Notes on a 64-residue minibinder for holo-[acyl-carrier-protein] synthase

Target, holo-[acyl-carrier-protein] synthase from Actinomycetes: MPLTAFSPEAIDGHVVGVGLDVVDVASFAEQLALPGSRFSTFFRTGERAEIAARGGGAEHWAARWAAKEALIKAWSTLFYGRPPILADDSLGLVEVVSDGWGRPRLATHGALRLELSDYEIQVSLSHDGPIAAAYVVLSAACRYAPSSRLSSVTASACSCPSRTEKLSIE

Starting binder: QERRLFELHGDLVAVTEREGDYVNAVGRDEGALPPVFMFRVPLRDLRAELRRQARRYLREVAAR

In silico complex, binder last:
């Protein structure tokens, strides 16, 4: 879904974060090869199948790692000046998926999907020689309508809970 | 995939979203970023985990 930015009000919610990560392919390959490595646990079944289909080379693992890191970096810019959330498993909730032509996109899972549901995520991956890199742009999908005719569309993009419950935590 | 709001304590709330037999949750204090907790649990465990995470967070705040 394309971003709509035809008025000053719509432009305010456009790009909200960017992230870049660069990975040394050889170093990453060494970490993956260690017995008991935690790095392999961050790759989902679909990602492993896609990497294998591309020949299984370390550059494909490294590029996807860079993409996961880049998304988390882009998200973290939203709380500049505040302590980070240390969720060790967040990288496993980011999945690189490709279309039939190899063009990548990022899917998010679990609570990270819920947290990022009002944003649009764009990614670019590259690898060349010893280096893999990823660049992520995070944009606000919940946007101001330029006119009242579009207000229902922005309301549906800004998800609202349908029910409220008070829960005693005593 | 119904979203629900849980009012936990003062301005501490959680938004939840059911996904099959699981539920995802994101907690916020005063609507601010970053969220103060995030988790995924089986649906039957939702309220117990919300209590656990809220109590943990409130103890952290009280210790500041």
């Amino acid at each position: 879904m394309p971003l709509t930015a035809f008025s000053p009000e719509a432009i305010d919610g456009h790009v909200v974060g960017v992230g870049l990560d660069v990975v040394d392919v050889a170093s990453f390959a060494e970490q993956l090869a260690l017995p008991g490595s935690r790095f392999s646990t961050f790759f989902r079944t679909g990602e492993r199948a896609e990497i294998a289909a591309r020949g299984g080379g370390a550059e494909h693992w490294a590029a996807r790692w860079a993409a996961k890191e880049a998304l988390i970096k882009a998200w973290s810019t939203l709380f500049y000046g505040r302590p980070p959330i240390l969720a060790d498993d967040s990288l496993g909730l980011v999945e690189v998926v490709s279309d039939g032509w190899g063009r990548p996109r990022l899917a998010t899972h679990g609570a990270l999907r819920l947290e990022l549901s009002d944003y649009e995520i764009q990614v670019s991956l590259s690898h060349d020689g010893p280096i893999a890199a990823a660049y992520v742009v995070l944009s606000a999908a919940c946007r101001y309508a330029p006119s009242s005719r579009l207000s229902s569309v922005t309301a549906s993009a800004c998800s609202c809970p349908s029910r409220t419950e008070k829960l005693s935590i005593e | 995939q119904e979203r629900r709001l849980f009012e936990l304590h003062g301005d501490l709330v959680a938004v939840t979203e059911r996904e099959g037999d699981y539920v995802n949750a994101v907690g916020r204090d005063e609507g601010a970023l970053p969220p103060v907790f995030m988790f995924r649990v089986p649906l039957r465990d939702l309220r117990a985990e919300l209590r656990r995470q809220a109590r943990r967070y409130l103890r952290e705040v009280a210790a500041r």

The enzyme attaches the phosphopantetheine arm to acyl carrier protein. The structures and outcomes below all come from computation; none has been measured, and whether any of these designs binds in reality is unknown.

The site has three parts. The first is the end of the target chain: a strand, Arg163 to Lys166, then a loop from Leu167 to Glu170. The binder's strand 1 pairs with this strand through backbone hydrogen bonds, while its helix covers the loop. The second is a target helix segment, Ala111 to Glu115, which faces binder strands 2, 3 and 4. The third is a patch around Trp75, Phe79 and Ile85, met by the binder's Pro34 and Pro35. Each trial mutates the parent, meaning the best design so far, and is compared with it.

Trial 1. The mutations are Asn24→Thr, in strand 3, and Met38→Ala, in strand 4. Together they are expected to reduce affinity sharply, and the parent stays. In the parent, Asn24 lies against the target's Gly110, Ala111 and Leu114, while Met38 covers Trp75, Ala111 and Leu112. The model cannot place the variant reliably, so its new contacts are unknown. Both replacements are smaller, which may leave the target helix less well covered, but the pair cannot be separated.

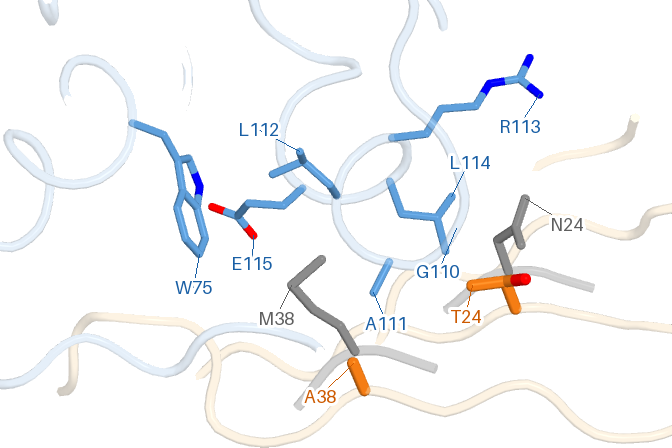
Asn24→Thr and Met38→Ala in close-up, with old side chains gray, new ones orange and target residues blue, among them Trp75, Ala111 and Leu114. Here and below, any dashes link polar atoms that lie close in one sampled model; a bond that most other predictions lack is treated as absent in the text.

Trial 2. Val15→Leu, in strand 2, is combined with Arg47→His, in the helix. The double mutant is a much poorer predicted binder, and the parent is kept. Val15 touches the target's Pro161; Arg47 forms a salt bridge with Glu165 and rests on Leu167. No trustworthy position is predicted for the variant. Histidine is shorter than arginine and often uncharged, so a weakened link to Glu165 is a plausible cause, though the leucine may contribute.

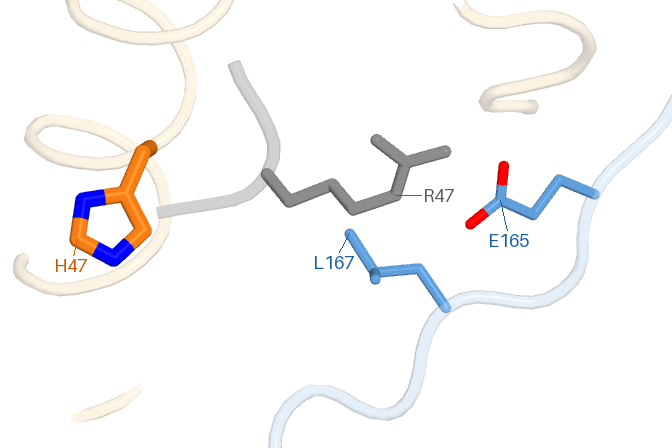
Arg47→His laid onto the earlier design's pose, with the target's Glu165 and Leu167.

Trial 3. Leu5→Arg, in strand 1, is predicted to boost binding, and the variant becomes the parent. Leu5 packs against Pro161 and Thr164 of the target, and its backbone bonds to Arg163 and Glu165. Arg5 keeps those backbone bonds and the Thr164 contact but loses Pro161, and Glu2 elsewhere loses its hydrogen bond to Ser162. The contacts do not explain the gain.

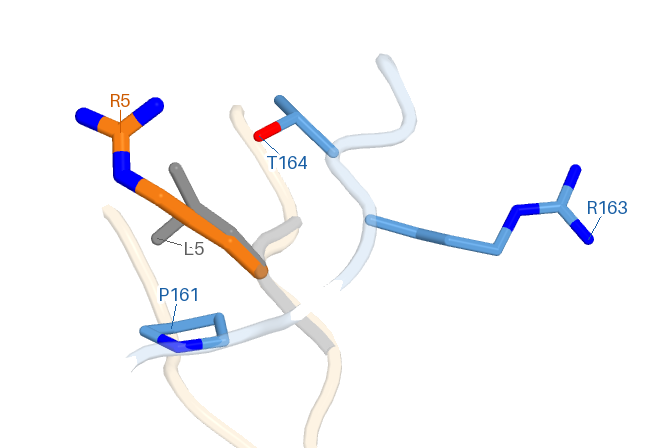
Leu5→Arg beside the target's Pro161, Arg163 and Thr164.

Trial 4. Arg3→Ala, in the loop before strand 1, is strongly disfavored by the calculation, so the parent is unchanged. Arg3 lies along the target's Leu114 and hydrogen-bonds to Ser117. The variant has no dependable predicted pose. Alanine's side chain is too short to span that distance and has no polar group to bond with Ser117, which probably accounts for much of the loss.

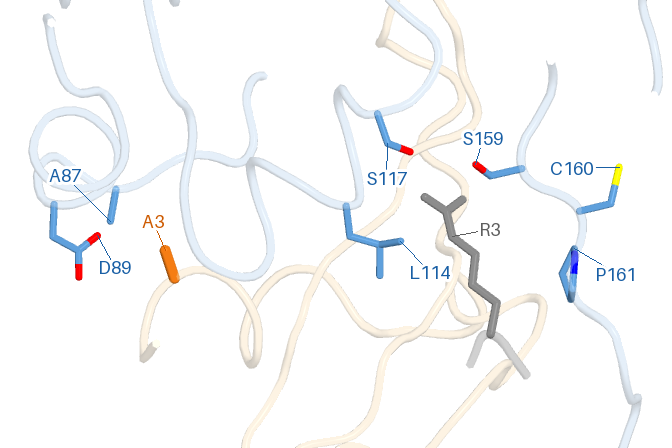
Arg3→Ala laid onto the earlier design's pose, near the target's Leu114, Ser117 and Pro161.

Trial 5. His9→Lys, at the end of strand 1, is expected to hurt badly, and the parent remains. His9 sits against the target's Ile169. The model gives no reliable placement for Lys9. Lysine has a long hydrocarbon stem that could still cover an isoleucine, so the contacts do not explain so large a drop.

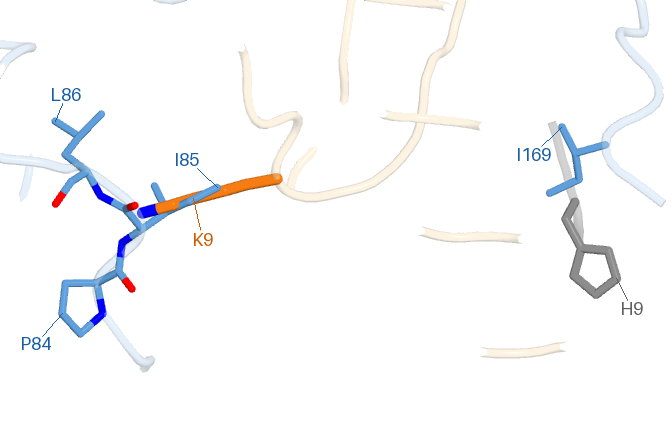
His9→Lys laid onto the earlier design's pose, with the target's Leu86 and Ile169 among the residues drawn.

Trial 6. Arg4→Glu, in strand 1, is predicted to leave affinity about where it was, so the parent stands. Arg4 sits close to the target's Arg163, positive beside positive. Glu4 reverses the charge, packs against Arg163 and forms a salt bridge with it. That looks like an improvement, yet none is predicted. One possible offset is that the binder's Arg28 now lies near another positive residue, the target's Arg143.

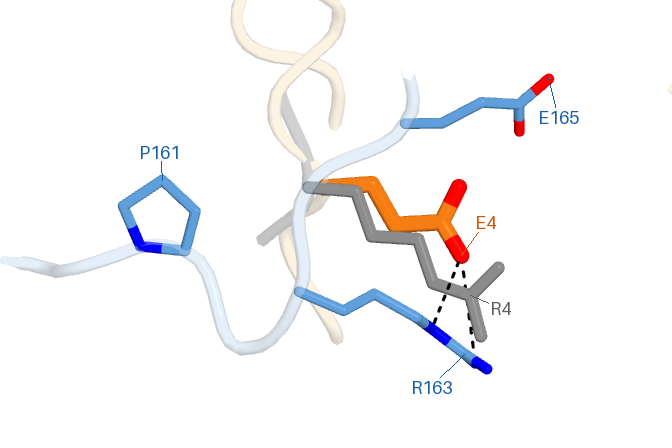
Arg4→Glu with the target's Pro161, Arg163 and Glu165.

Trial 7. Leu33→Trp, in the loop before the two prolines, is a poorer predicted binder, and the parent is retained. Leu33 only grazes the target's Leu78, Arg82 and Tyr119. Trp33 makes fuller contact with Leu78, Phe79 and Tyr119, so added aromatic contact does not bring added predicted affinity. Perhaps the large ring is costly to fit here.

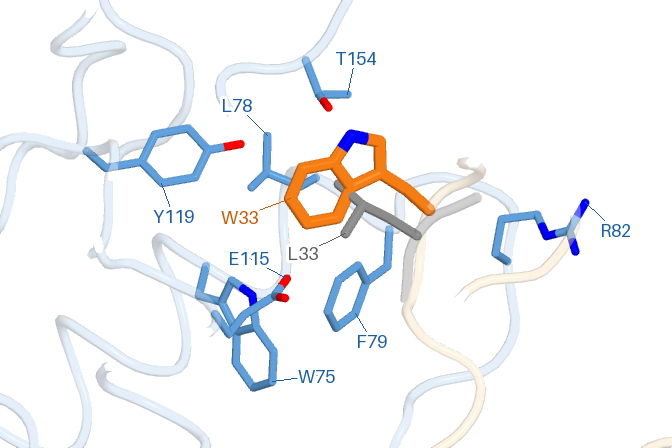
Leu33→Trp near the target's Leu78, Phe79 and Tyr119.

Trial 8. Arg3→Ala returns, now with Phe6→Met in strand 1. The pair is predicted to diminish binding severely, and the parent is unchanged. Arg3 has the Leu114 and Ser117 contacts described before; Phe6 covers the target's Glu165 and Leu167. The variant's pose is again too uncertain to read. Since Arg3→Ala alone already gave a large predicted loss, this trial says little about methionine at position 6.

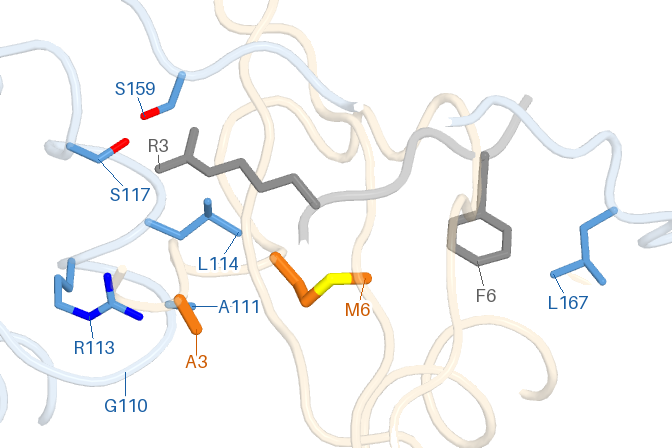
Arg3→Ala and Phe6→Met laid onto the earlier design's pose, with the target's Leu114, Ser117 and Leu167.

Trial 9. Arg55→Phe, near the end of the helix, is expected to reduce affinity by a wide margin, so the parent stays. The Arg55 side chain hydrogen-bonds to the backbone of the target's Ile169. The model finds no convincing pose for the variant. Phenylalanine's side chain cannot form such a bond, a likely reason for the drop.

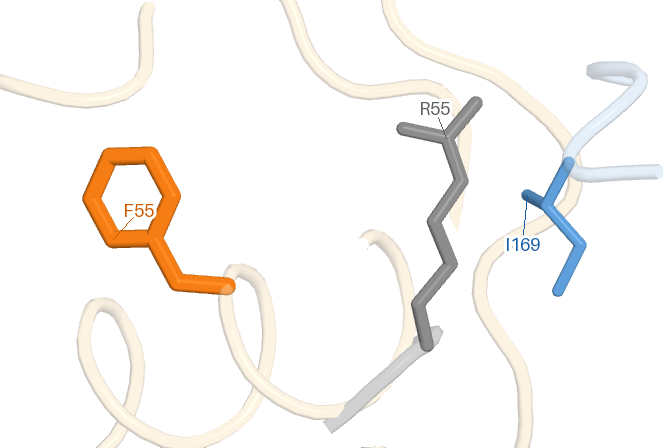
Arg55→Phe laid onto the earlier design's pose, with the target's Ile169.

Trial 10. Thr16→Val, in strand 2, comes with Leu33→Pro, in the loop. The double mutant is favored by the calculation and becomes the parent. Residue 16 brushes the target's Leu114 before and after. At position 33, leucine's light touches on Leu78, Arg82 and Tyr119 give way to equally light ones on Glu115 and Tyr119. Such small changes do not explain the gain, and neither mutation can claim it alone.

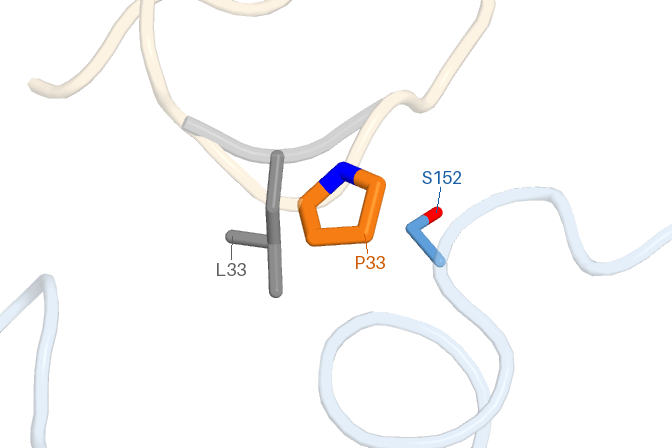
Leu33→Pro, with the old binder laid onto the new pose and the target's Ser152 drawn.

Trial 11. Tyr22→Glu, in strand 3, makes no real difference to predicted binding, and the parent is kept. Neither the tyrosine nor the glutamate holds a lasting contact with the target. Swapping an aromatic ring for a negative charge would matter more at a buried contact; here the flat result fits a position away from the interface.

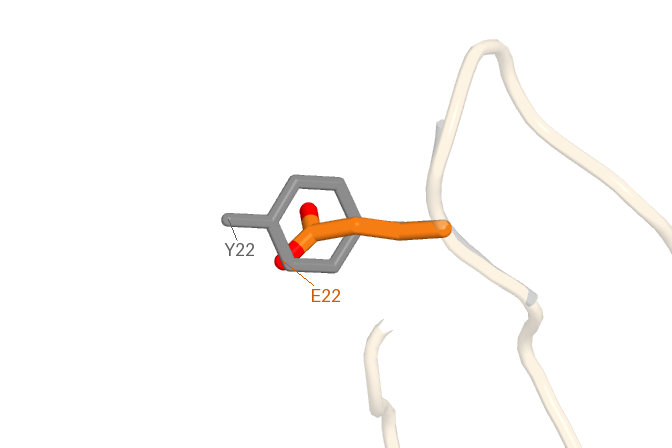
Tyr22→Glu, with no target residue close enough to be drawn.

Trial 12. Ala25→Glu and Arg28→Thr, both in strand 3, together make a far poorer predicted binder, and the parent stays. Ala25 lightly touches the target's Ala111 and Leu114, while Arg28 forms a salt bridge with Glu115. The variant cannot be positioned with confidence. Threonine has no charge to offer Glu115, which may explain part of the loss, but the new glutamate could matter too.

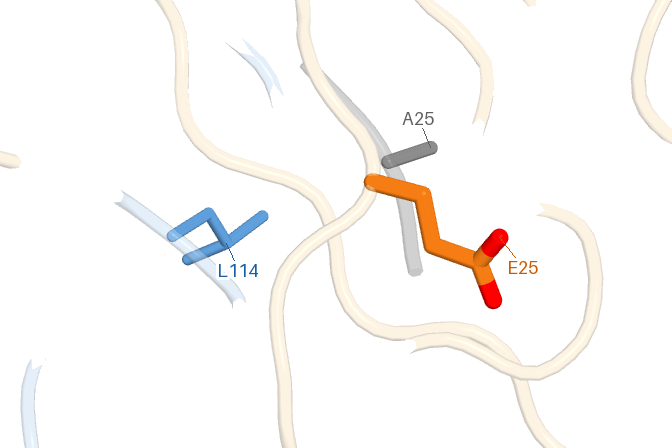
Ala25→Glu laid onto the earlier design's pose, with the target's Leu114.

Trial 13. His9→Lys is tried again, on a parent that now carries Arg5, Val16 and Pro33. This time it is expected neither to help nor to hurt, and the parent is unchanged. Histidine and lysine both rest against the target's Ile169. The same mutation looked very damaging before Val16 and Pro33 were present, so its predicted effect depends on the background, or the earlier prediction was unreliable.

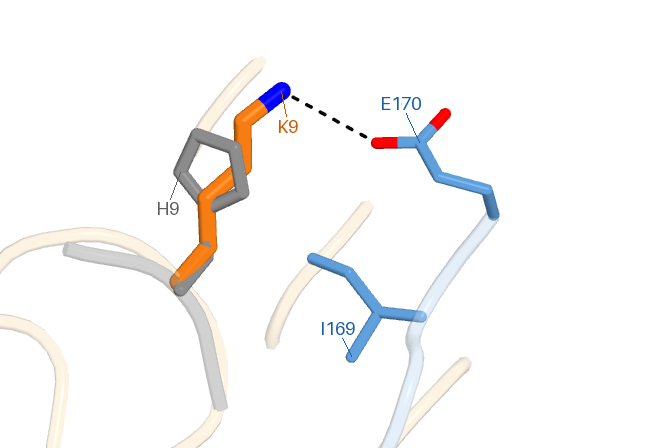
His9→Lys with the target's Ile169 and Glu170.

Trial 14. Glu7→Leu, in strand 1, joins Glu30→Ala, in a loop. The pair is disfavored by the calculation, and the parent remains. Glu7 packs against the target's Thr164 and Lys166, with backbone bonds to Glu165 and Leu167. Leu7 keeps the backbone bonds and Lys166 but loses Thr164; residue 30 has no steady contact in either form. Removing a negative charge beside Lys166 may be the cost, though the trial does not isolate it.

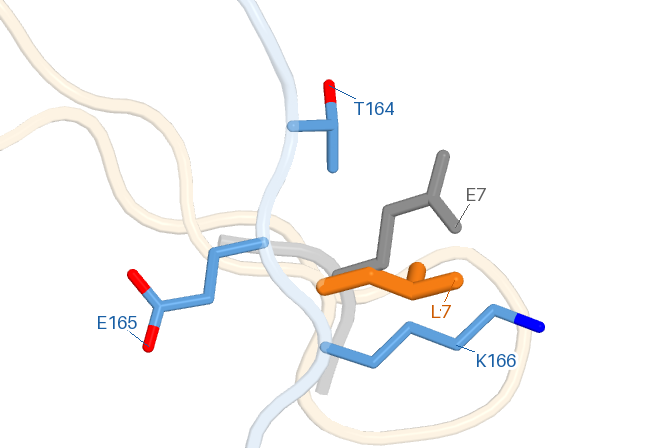
Glu7→Leu beside the target's Thr164, Glu165 and Lys166.

Trial 15. Arg28→Asn, in strand 3, is paired with Phe39→Tyr, in strand 4. Predicted binding falls steeply, and the parent is retained. Arg28's salt bridge with the target's Glu115 shrinks to a glancing touch from Asn28, which is shorter and uncharged; that is the likeliest reason. Residue 39 brushes Ala111 either way. Asn24 also loses its hydrogen bond to the Ala111 backbone and its Leu114 contact, while Val15 and Val26 gain contacts on the same helix.

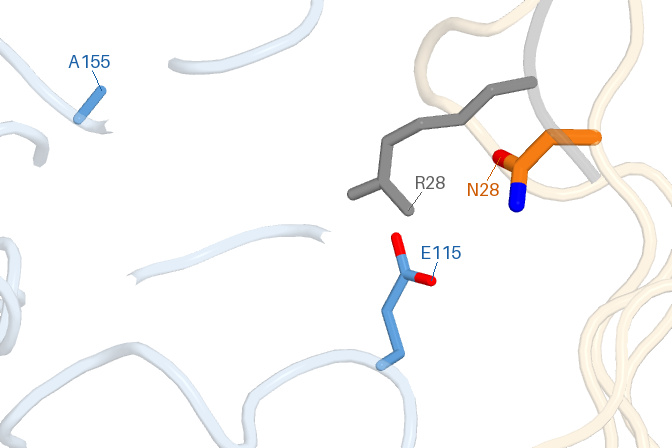
Arg28→Asn near the target's Glu115 and Ala155.

Trial 16. His9→Lys appears once more, with Asp29→Pro at strand 3. The pair is a better predicted binder and becomes the parent. Lys9 still rests on the target's Ile169, and residue 29 has no steady contact before or after. Elsewhere, Glu19 gains a salt bridge with Arg113 and Val26 a contact with Ala111, while Asn24 loses its bond to the Ala111 backbone. Because His9→Lys alone was neutral on this same parent, the gain seems to need Pro29, although Pro29 was never tried without Lys9.

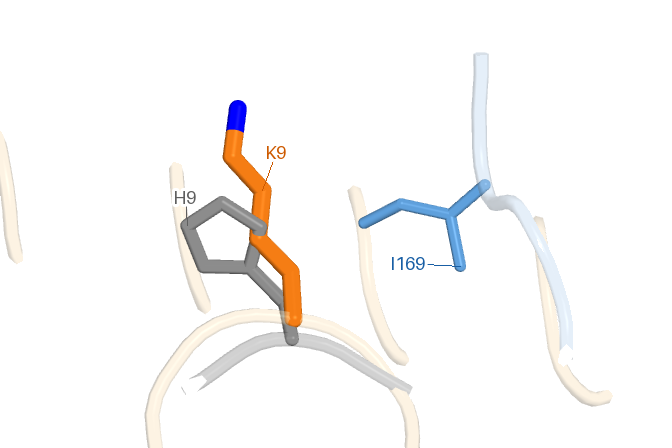
His9→Lys, with the old binder laid onto the new pose and the target's Ile169.

Trial 17. Arg3→Glu, in the first loop, is tried with Arg40→His, in strand 4. The calculation expects a large loss, so the parent stays. Glu3 keeps its backbone bonds to the target's Ser162 but loses the side chain's packing on Leu114, Ser159 and Pro161 and its bond to Ser117. Arg40 only skims Gly110, and His40 has no steady contact. Glutamate's shorter reach may be the main problem. Glu19's salt bridge with Arg113 also disappears.

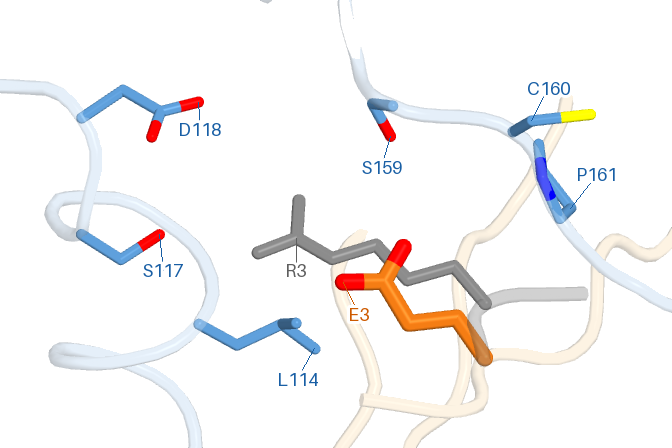
Arg3→Glu with the target's Leu114, Ser117 and Pro161 among the residues drawn.

Trial 18. Glu19→Lys, in strand 2, is combined with Gly31→Ser, in a loop. Together they are predicted to weaken binding greatly, and the parent is unchanged. Glu19 forms a salt bridge with the target's Arg113; Lys19, positive like Arg113, finds no steady partner. Gly31's faint touch on Arg82 also vanishes. Lost charge pairing is the probable cause, though the serine is not ruled out.

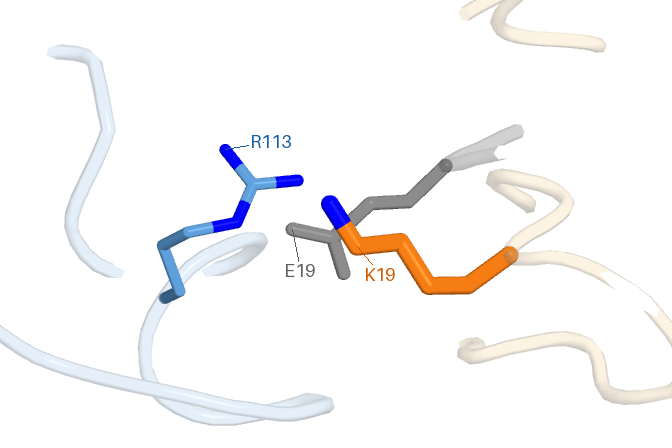
Glu19→Lys beside the target's Arg113.

The overall best design is therefore the parent set in trial 16. It carries Leu5→Arg, His9→Lys, Thr16→Val, Asp29→Pro and Leu33→Pro, and is predicted to bind far better than the starting binder.

Final binder: QERRRFELKGDLVAVVEREGDYVNAVGRPEGAPPPVFMFRVPLRDLRAELRRQARRYLREVAAR

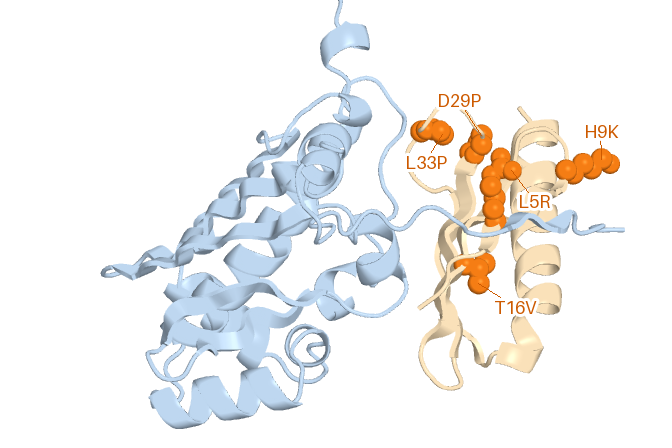
The whole final complex, with the target pale blue, the binder pale orange, and side chains that differ from the start shown as orange spheres.

What this target wants, as far as the predictions show, begins with the end of its chain. They favor a binder strand that pairs with Arg163 to Leu167, with arginine at position 5 and glutamate kept at position 7, beside Lys166. Charge at position 4 seems flexible. Position 9 accepts histidine or lysine over Ile169 in the later designs, but an early large predicted loss calls for caution. On the helix, Arg55 should keep a side chain able to hydrogen-bond to the Ile169 backbone, and Arg47 is best left to pair with Glu165, though its only test included a second mutation.

Around the target's Ala111 to Glu115 helix, the predictions favor long or charged side chains matched to their partners. Arg3 is the clearest case: alanine alone costs heavily, and glutamate fares badly in a pair. Arginine at 28 facing Glu115 and glutamate at 19 facing Arg113 are also favored, with the doubt that each was changed only alongside another residue. Asn24 and Met38 look worth keeping for the same patch, but they were tested only together.

In the loop near Phe79, proline at 33 is preferred to a bulky tryptophan, though proline arrived with Val16. Proline at 29 also appears helpful despite touching nothing steadily. What to avoid is shortening the arginines that reach the target, reversing charge opposite Arg113, or assuming that more contact always means stronger predicted binding.